# Substitutions in a nanobody modeled against a plant cytochrome b5 domain protein

The target was a cytochrome b5 heme-binding domain-containing protein from Embryophyta.

Target sequence: MASIGDISAAQLSRYNGTNDALPILVAIRGKIYDVTSGKSFYGPGGSYAMFSGKDASRALAKMSTKQEDVVADLDGLTDKEIGVLDDWDRKFAAKYPVVGRVTDS

Starting nanobody (VHH) sequence: EVQLVESGGGLVQPGGSLTLSCAASGSTFRIDIMAWYRQAPGKKRELVAGIGSGGSQVYMDSVKGRFTISRDNAKNSVYLQMNSLRAEDTAVYYCAADRDIPAFFDYWGQGTLVTVSS

Folding the sequences together gives this model.
């Protein structure tokens, strides 16, 4: 998957697995990961499809699958919650390529 | 392949305590992130508590101060100490872990039932 560069959150939303011609993308701390190889989890009907095409930072920090938590905003989170987010980010970085960044984070 | 085995559930009176245990077996791979989720009848599965590899802990608001998550990295095990139990804590509790494929959590146990009732 080639780099997509810097895109807005609105542009990111189209990469949610509903279009087979597009990769599936998840943003974490402003970095955009190509999670297409994990489409059994992130594609339509997958257990974590709610993250696809969105910034999952708050949800990962809170270990939450609630839709209201699938946002970039980290205000009010404890240092421990941020530590958990960093654990997830490290695991994503080890397995999925970074293909861009979100411009409005 | 990793299997997660929960234990410690049961029937307990309000105000009581239980300790849940979860052991990961069949793995030579260290598990970095583990958590407890619960699901009450008719409700969505929700996080109870999670713990990262460095010991960073997260808790849902309703259990803060009552539940404590801990882990033993040498045994790939996670524990949930549940104190001051309430009727709303009644649920099937599931252990979750991440290992090889970076999904949110890619391994789940079968669950252990906790019933808080007089």

Every statement about binding is a prediction drawn from a modeled interface, with structures and outcomes alike computed rather than measured.

## CDR1 and CDR3 contacts

The first mutant, I33T/Q57H/P102L, underperformed in silico against the starting design, which remained the reference. In that design, CDR1 residue Ile33 lay against target Met63, Asp87, Trp88 and Lys91, while Gln57 in CDR2 grazed target Lys80. Pro102 in CDR3 rested on target Lys95 and Tyr96, with a backbone hydrogen bond to the latter. The mutant could not be placed reliably on the target, so its contacts offered no explanation.

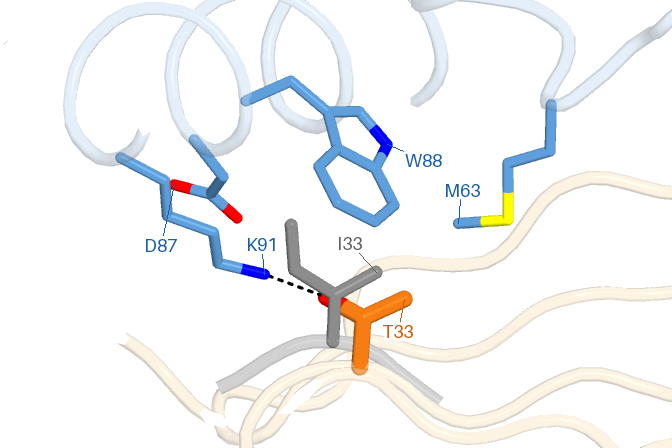
The I33T site, with the old side chain in gray, the new one in orange, and target Met63, Asp87, Trp88 and Lys91 in blue. Only one of the repeated predictions is pictured each time, with dashes for its possible hydrogen bonds; the text counts only contacts that most of the models share.

D100Q left predicted binding essentially unchanged and was not kept. The backbone of CDR3 residue Asp100 had formed a hydrogen bond with target Lys95, whereas glutamine only brushed target Lys91. Neither that bond nor the negative charge appeared to matter much.

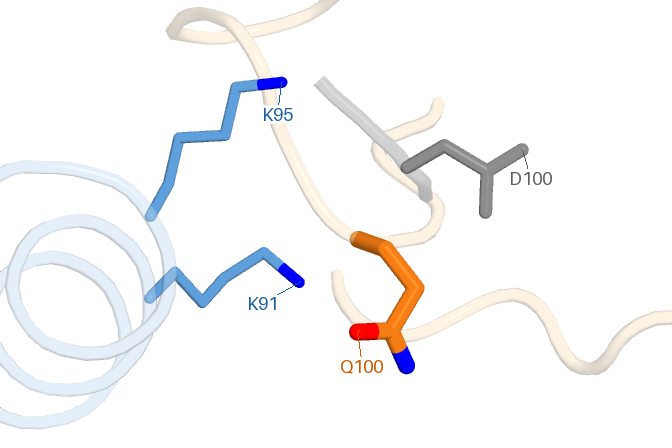
D100Q beside target Lys91 and Lys95.

A103W/F104I produced a large predicted loss. Binder Ala103 had touched target Phe41 and Tyr48, and binder Phe104 had occupied a largely hydrophobic patch formed by target Tyr48, Phe51, Leu60, Met63, Ser64, Thr65 and Trp88. No dependable binding geometry emerged for the mutant. Crowding by tryptophan or a poorer fit of the branched isoleucine could have been responsible.

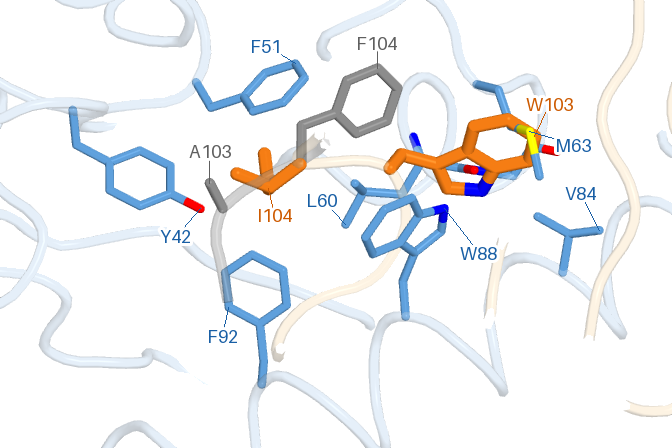
A103W and F104I laid onto the earlier design's pose, among target residues including Phe51, Leu60, Met63 and Trp88.

## CDR2 at target Asp87 and CDR3 at the aromatic patch

G52T/G54R/Q57E improved predicted binding and became the reference. In place of a glycine with little contact, binder Thr52 packed against target Val84 and Asp87 and hydrogen-bonded to the aspartate. Binder Arg54 formed a salt bridge with the same aspartate, despite approaching the like charge of target Arg90, and binder Glu57 paired with target Lys80. The backbone bond from binder Ser53 to target Asp87 was lost. Closer, more complementary contact with this charged helix plausibly explained the gain, although no single substitution could be credited.

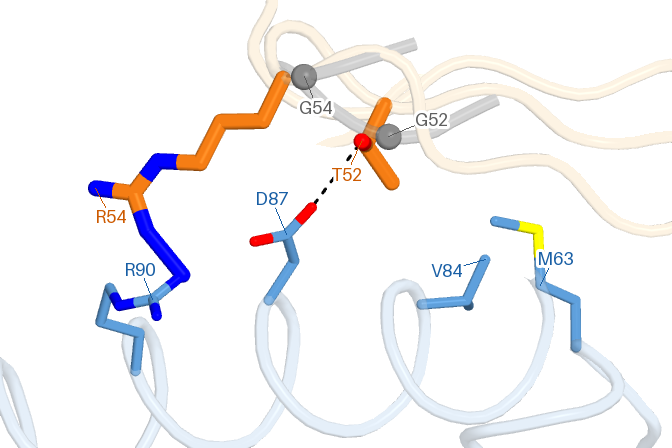
G52T and G54R with target Met63, Val84, Asp87 and Arg90.

R54N/D100Y/I101Y was strongly disfavored by the calculation. Binder Asn54 made no stable contact in place of the salt bridge to target Asp87, and binder Thr52 lost its packing on the helix. The new tyrosines at 100 and 101 only skimmed target Lys91 and Lys95, respectively, so their added bulk apparently offered little in return.

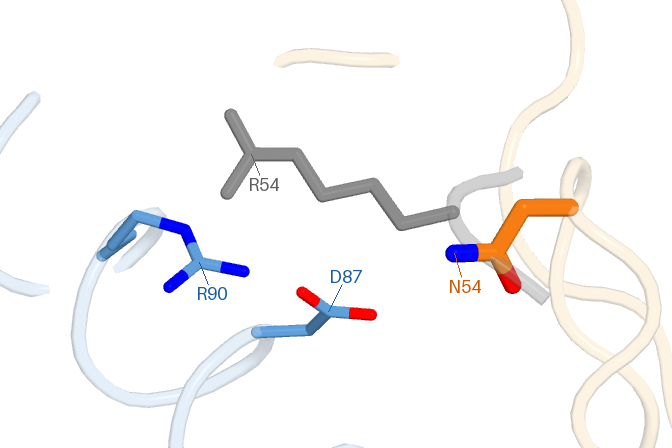
R54N opposite target Asp87 and Arg90.

With D100S/F104M, predicted binding was reduced. Binder position 100 made little contact as either aspartate or serine. Binder Met104 reached target Phe41 and Tyr48 but gave up the phenylalanine's contacts with target Phe51, Leu60, Met63, Thr65 and Trp88. Vacating this hydrophobic patch was a likely cause, though the methionine was not tested alone.

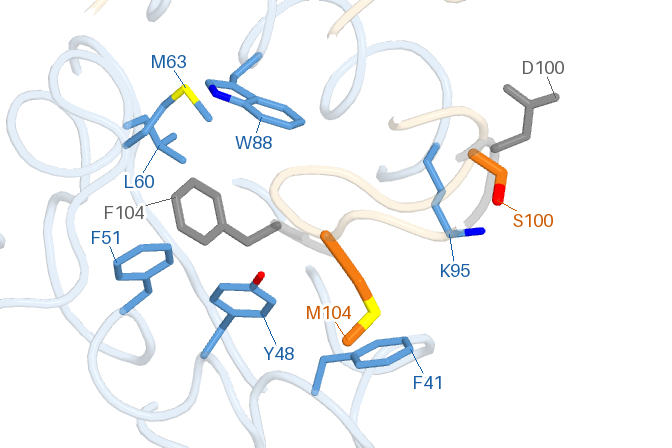
F104M and D100S with target residues including Phe41, Tyr48, Trp88 and Lys95.

S56T/A103T/F104W fell far below the reference in silico and yielded no trustworthy model of the complex. Binder Ser56 had sat against target Gly83 and Val84, Ala103 at the edge of the aromatic patch, and Phe104 within it. Each replacement was larger, which suggested crowding without showing where.

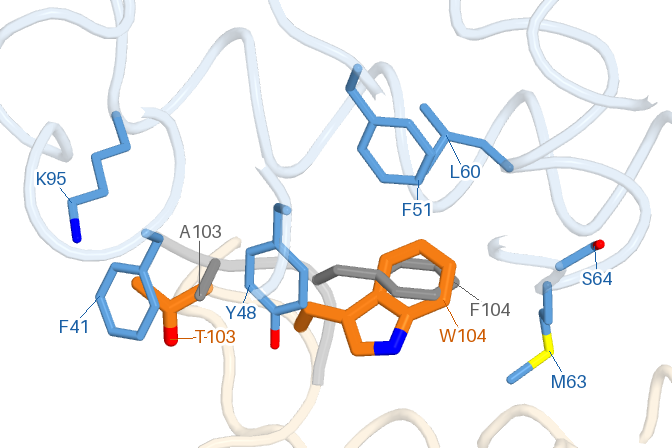
F104W and A103T near target Phe41, Tyr48, Phe51, Leu60 and Met63.

S56N gave a predicted gain and was carried forward. Binder Asn56 preserved the serine's packing on target Gly83 and Val84 and added hydrogen bonds to the backbone of target Gly83 and to target Asp87. Binder Glu57 lost its packing on target Lys80. The longer amide side chain appeared to reach polar partners on the helix that serine had not.

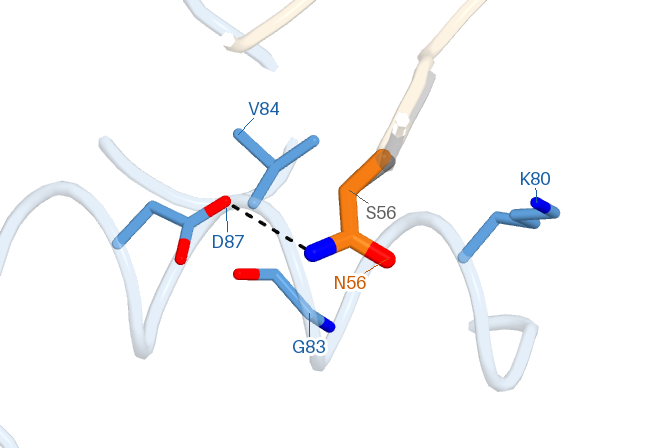
S56N alongside target Lys80, Gly83, Val84 and Asp87.

R54E/P102L/F105I sharply reduced predicted binding. Binder Glu54 brought a negative charge near target Asp87 and kept only marginal contact. Binder Leu102 touched target Phe41 and Lys95 but lacked the proline's backbone hydrogen bonds to target Tyr42 and Tyr96. Binder Ile105 retained a backbone bond to target Tyr48 while losing the ring's packing on target Met63 and Trp88. Any of these changes could have contributed.

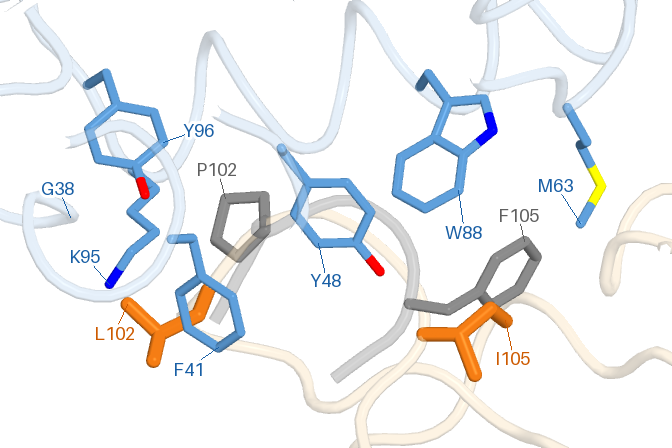
P102L and F105I with target residues including Phe41, Tyr48, Met63, Trp88 and Tyr96.

## Around target Trp88 and Lys91

F105Y was disfavored by the calculation. Binder Tyr105 kept the backbone bond to target Tyr48 and the contact with target Met63, but no longer packed on target Trp88. Binder Asp98 also lost contact with that tryptophan. Because the side chains differ only by a hydroxyl group, this nonpolar site seemed to accommodate the extra polarity or length poorly.

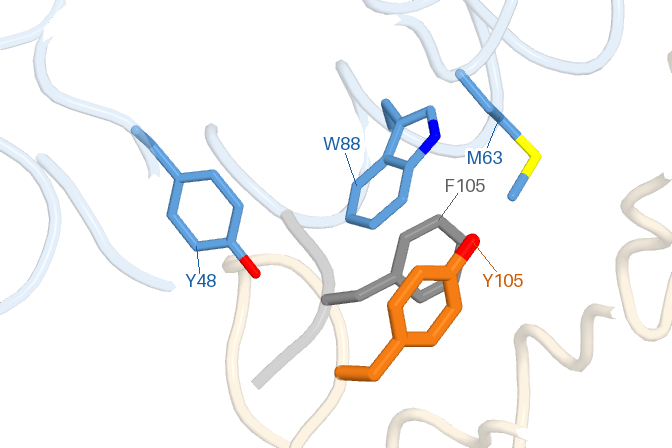
F105Y next to target Tyr48, Met63 and Trp88.

D32M made no appreciable difference to predicted binding, and the reference stood. CDR1 residue Asp32 had packed against target Lys91 and formed a salt bridge with it, whereas methionine scarcely reached it. A new backbone hydrogen bond from binder Ile31 to the same lysine may have compensated.

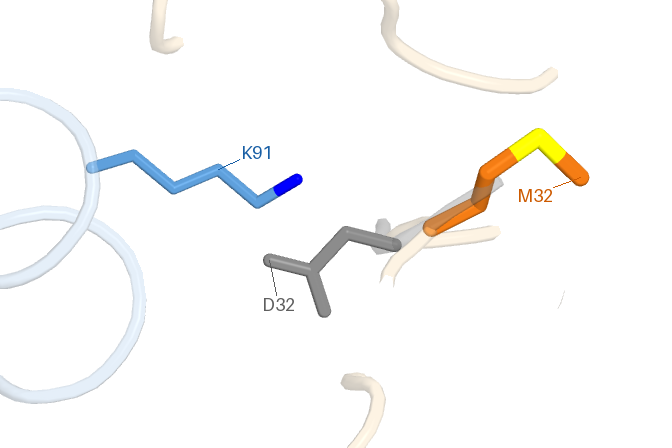
D32M facing target Lys91.

D98N/A103L outperformed the reference in silico and replaced it. Binder Asn98 stayed against target Trp88 and exchanged a salt bridge with target Lys91 for a hydrogen bond. Where binder Ala103 had touched only target Phe41, the leucine packed on target Tyr48, Phe51, Leu60, Trp88 and Phe92, and its backbone bonded to that tyrosine. It thus took over much of the patch once held by binder Phe104, which now rested on target Phe41. A good hydrophobic fit of leucine was a plausible source of the gain, but the two substitutions were not separated.

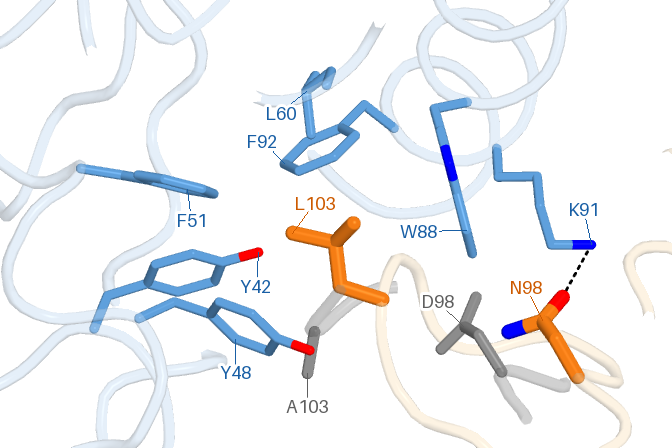
A103L and D98N among target residues including Tyr48, Phe51, Leu60, Trp88 and Lys91.

## The charged helices and the CDR3 tip

E57W/I101W/F104M was neutral in the calculation and was not adopted. Binder Trp57 lay against target Lys80 as the glutamate had, and binder Trp101 kept contact with target Lys95 while trading target Phe41 for Tyr96. Binder Met104 preserved the contact with target Phe41. F104M had earlier been part of a predicted loss, so position 104 probably became more permissive once binder Leu103 filled the patch.

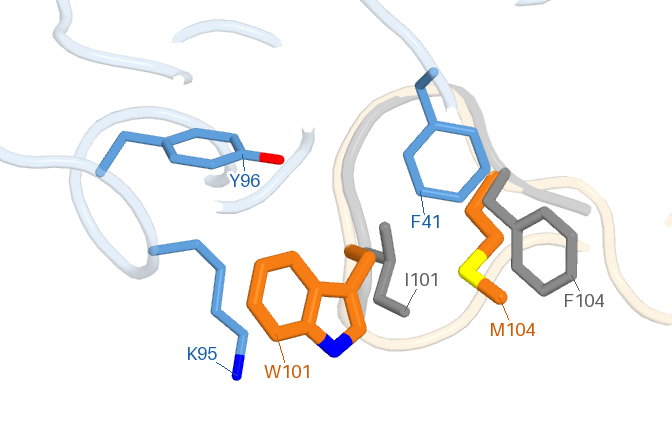
I101W and F104M with target Phe41, Lys95 and Tyr96.

I31F/R54N/I101S resulted in a predicted loss. Binder position 31 had no persistent contact before or after. Binder Asn54 offered target Asp87 a hydrogen bond in place of the arginine's salt bridge and packing. Binder Ser101 lost the isoleucine's packing on target Phe41 and Lys95 and only grazed target Trp88 and Lys91. Thinner contact in either CDR2 or CDR3 could have accounted for the result.

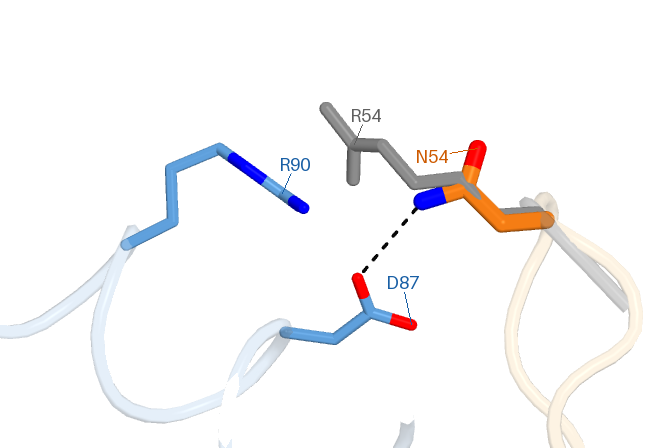
R54N near target Asp87 and Arg90.

After N56D, predicted binding was about the same, and asparagine was retained. Binder Asp56 packed on target Lys80 and Gly83 without the hydrogen bond to target Asp87, and binder Thr52 and Arg54 also lost their polar links to that residue. Binder Asp32 and Ile33 gained packing on target Lys91 and Asp87, respectively. The polar network around this aspartate therefore looked replaceable.

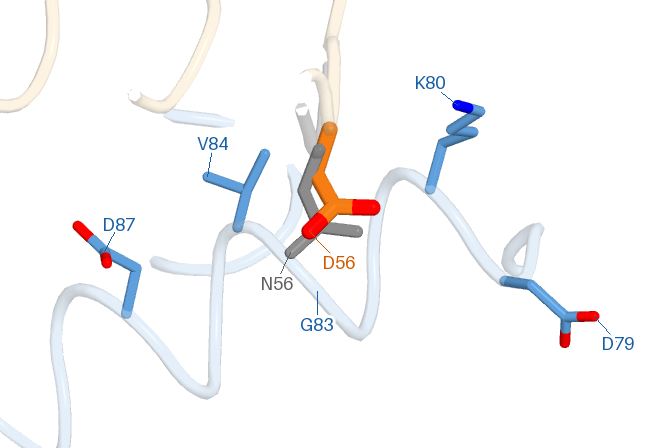
N56D with target Asp79, Lys80, Gly83, Val84 and Asp87.

D32A underperformed the reference in silico. Alanine removed the salt bridge to target Lys91 and made no lasting contact, although binder Ile33 and Asn98 gained packing on that lysine. Methionine had been tolerated here in an earlier reference, so the charge was not always required. The salt bridge may have mattered more once D98N had removed the lysine's other acidic partner.

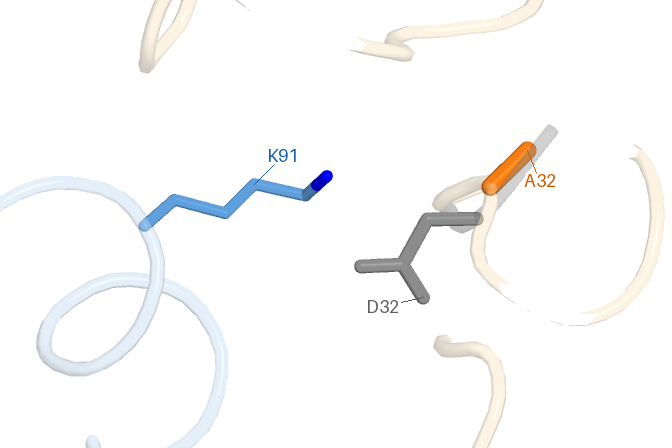
D32A beside target Lys91.

I33W/P102I led to a large predicted loss. Both new side chains touched more of the target: binder Trp33 added target Met63, Asp87 and Lys91, and binder Ile102 added target Trp88. However, binder Asn98 lost its contacts with target Trp88 and Lys91, and binder Val58 came away from target Val84. The added bulk may have displaced neighbors that were already well seated.

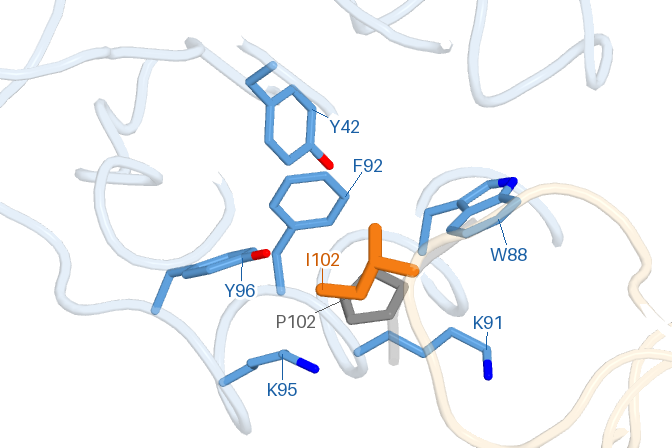
P102I among target Tyr42, Trp88, Lys91, Phe92, Lys95 and Tyr96.

G55E/I101Q/L103Y roughly matched the reference in silico and was not carried forward. Binder Glu55 kept the glycine's backbone bond to target Lys80. Binder Gln101 preserved the isoleucine's packing and added hydrogen bonds to target Tyr42 and Tyr96. Binder Tyr103 occupied most of the leucine's site and bonded to the backbone of target Ala59, Met63 and Ser64. The cost of stripping water from these polar groups may have offset the new bonds.

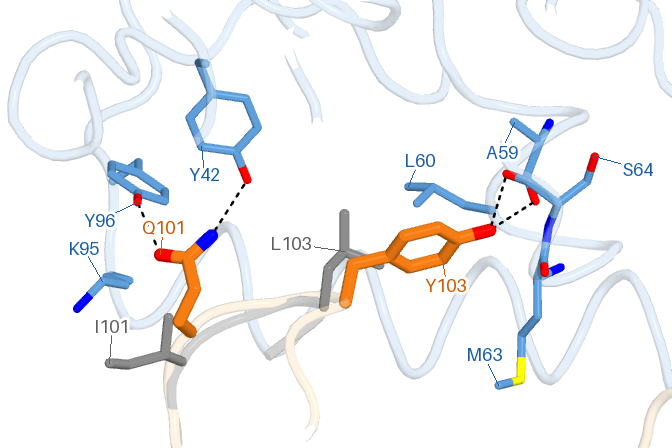
L103Y and I101Q with target residues including Tyr42, Ala59, Met63, Ser64 and Tyr96.

R54G left predicted binding about level, so arginine stayed. Glycine made no sustained contact, and binder Thr52 and Asn56 lost their hydrogen bonds to target Asp87, while CDR1 gained packing on target Met63 and Lys91. The arginine's attraction to target Asp87 may have been partly canceled by repulsion from target Arg90. The earlier losses involving binder position 54 therefore could not simply be attributed to the missing salt bridge.

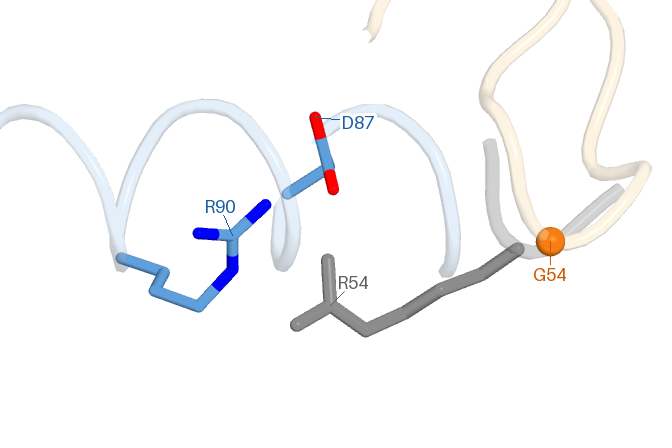
R54G opposite target Asp87 and Arg90.

## The interface as a whole

The best design carried G52T, G54R, S56N, Q57E, D98N and A103L. Its predicted binding was far better than that of the starting nanobody, and its interface was modeled with confidence.

Final sequence: EVQLVESGGGLVQPGGSLTLSCAASGSTFRIDIMAWYRQAPGKKRELVAGITSRGNEVYMDSVKGRFTISRDNAKNSVYLQMNSLRAEDTAVYYCAANRDIPLFFDYWGQGTLVTVSS

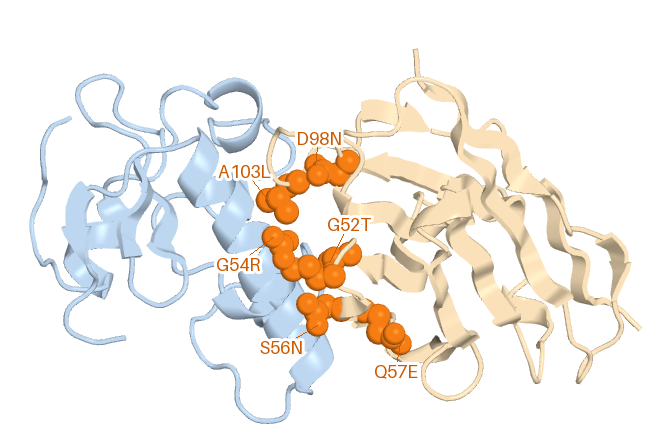
The final complex, with the target in pale blue, the binder in pale orange and the side chains that differ from the start as orange spheres.

The predictions favored a binder that filled the patch around target Tyr48, Phe51, Leu60 and Trp88 with a sizable hydrophobic side chain. Leucine at binder position 103 served this role, and tyrosine appeared to be tolerated. Nearby, phenylalanine was preferred to tyrosine at binder position 105. Every mutant that replaced binder Pro102 was disfavored, although each also carried other substitutions.

Along the target helix from Lys80 to Lys91, the calculations favored polar side chains able to reach the surface. These included binder Asn56 over serine, Thr52 together with Arg54 and Glu57, and Asp32 with Asn98 facing target Lys91. Binder Arg54 was individually dispensable, and positions 57, 100 and 101 accepted some variation.

The predictions argued against vacating the hydrophobic patch, leaving target Lys91 without an acidic partner, and enlarging binder positions 33 and 102 together. Additional contacts or hydrogen bonds did not by themselves ensure better predicted binding.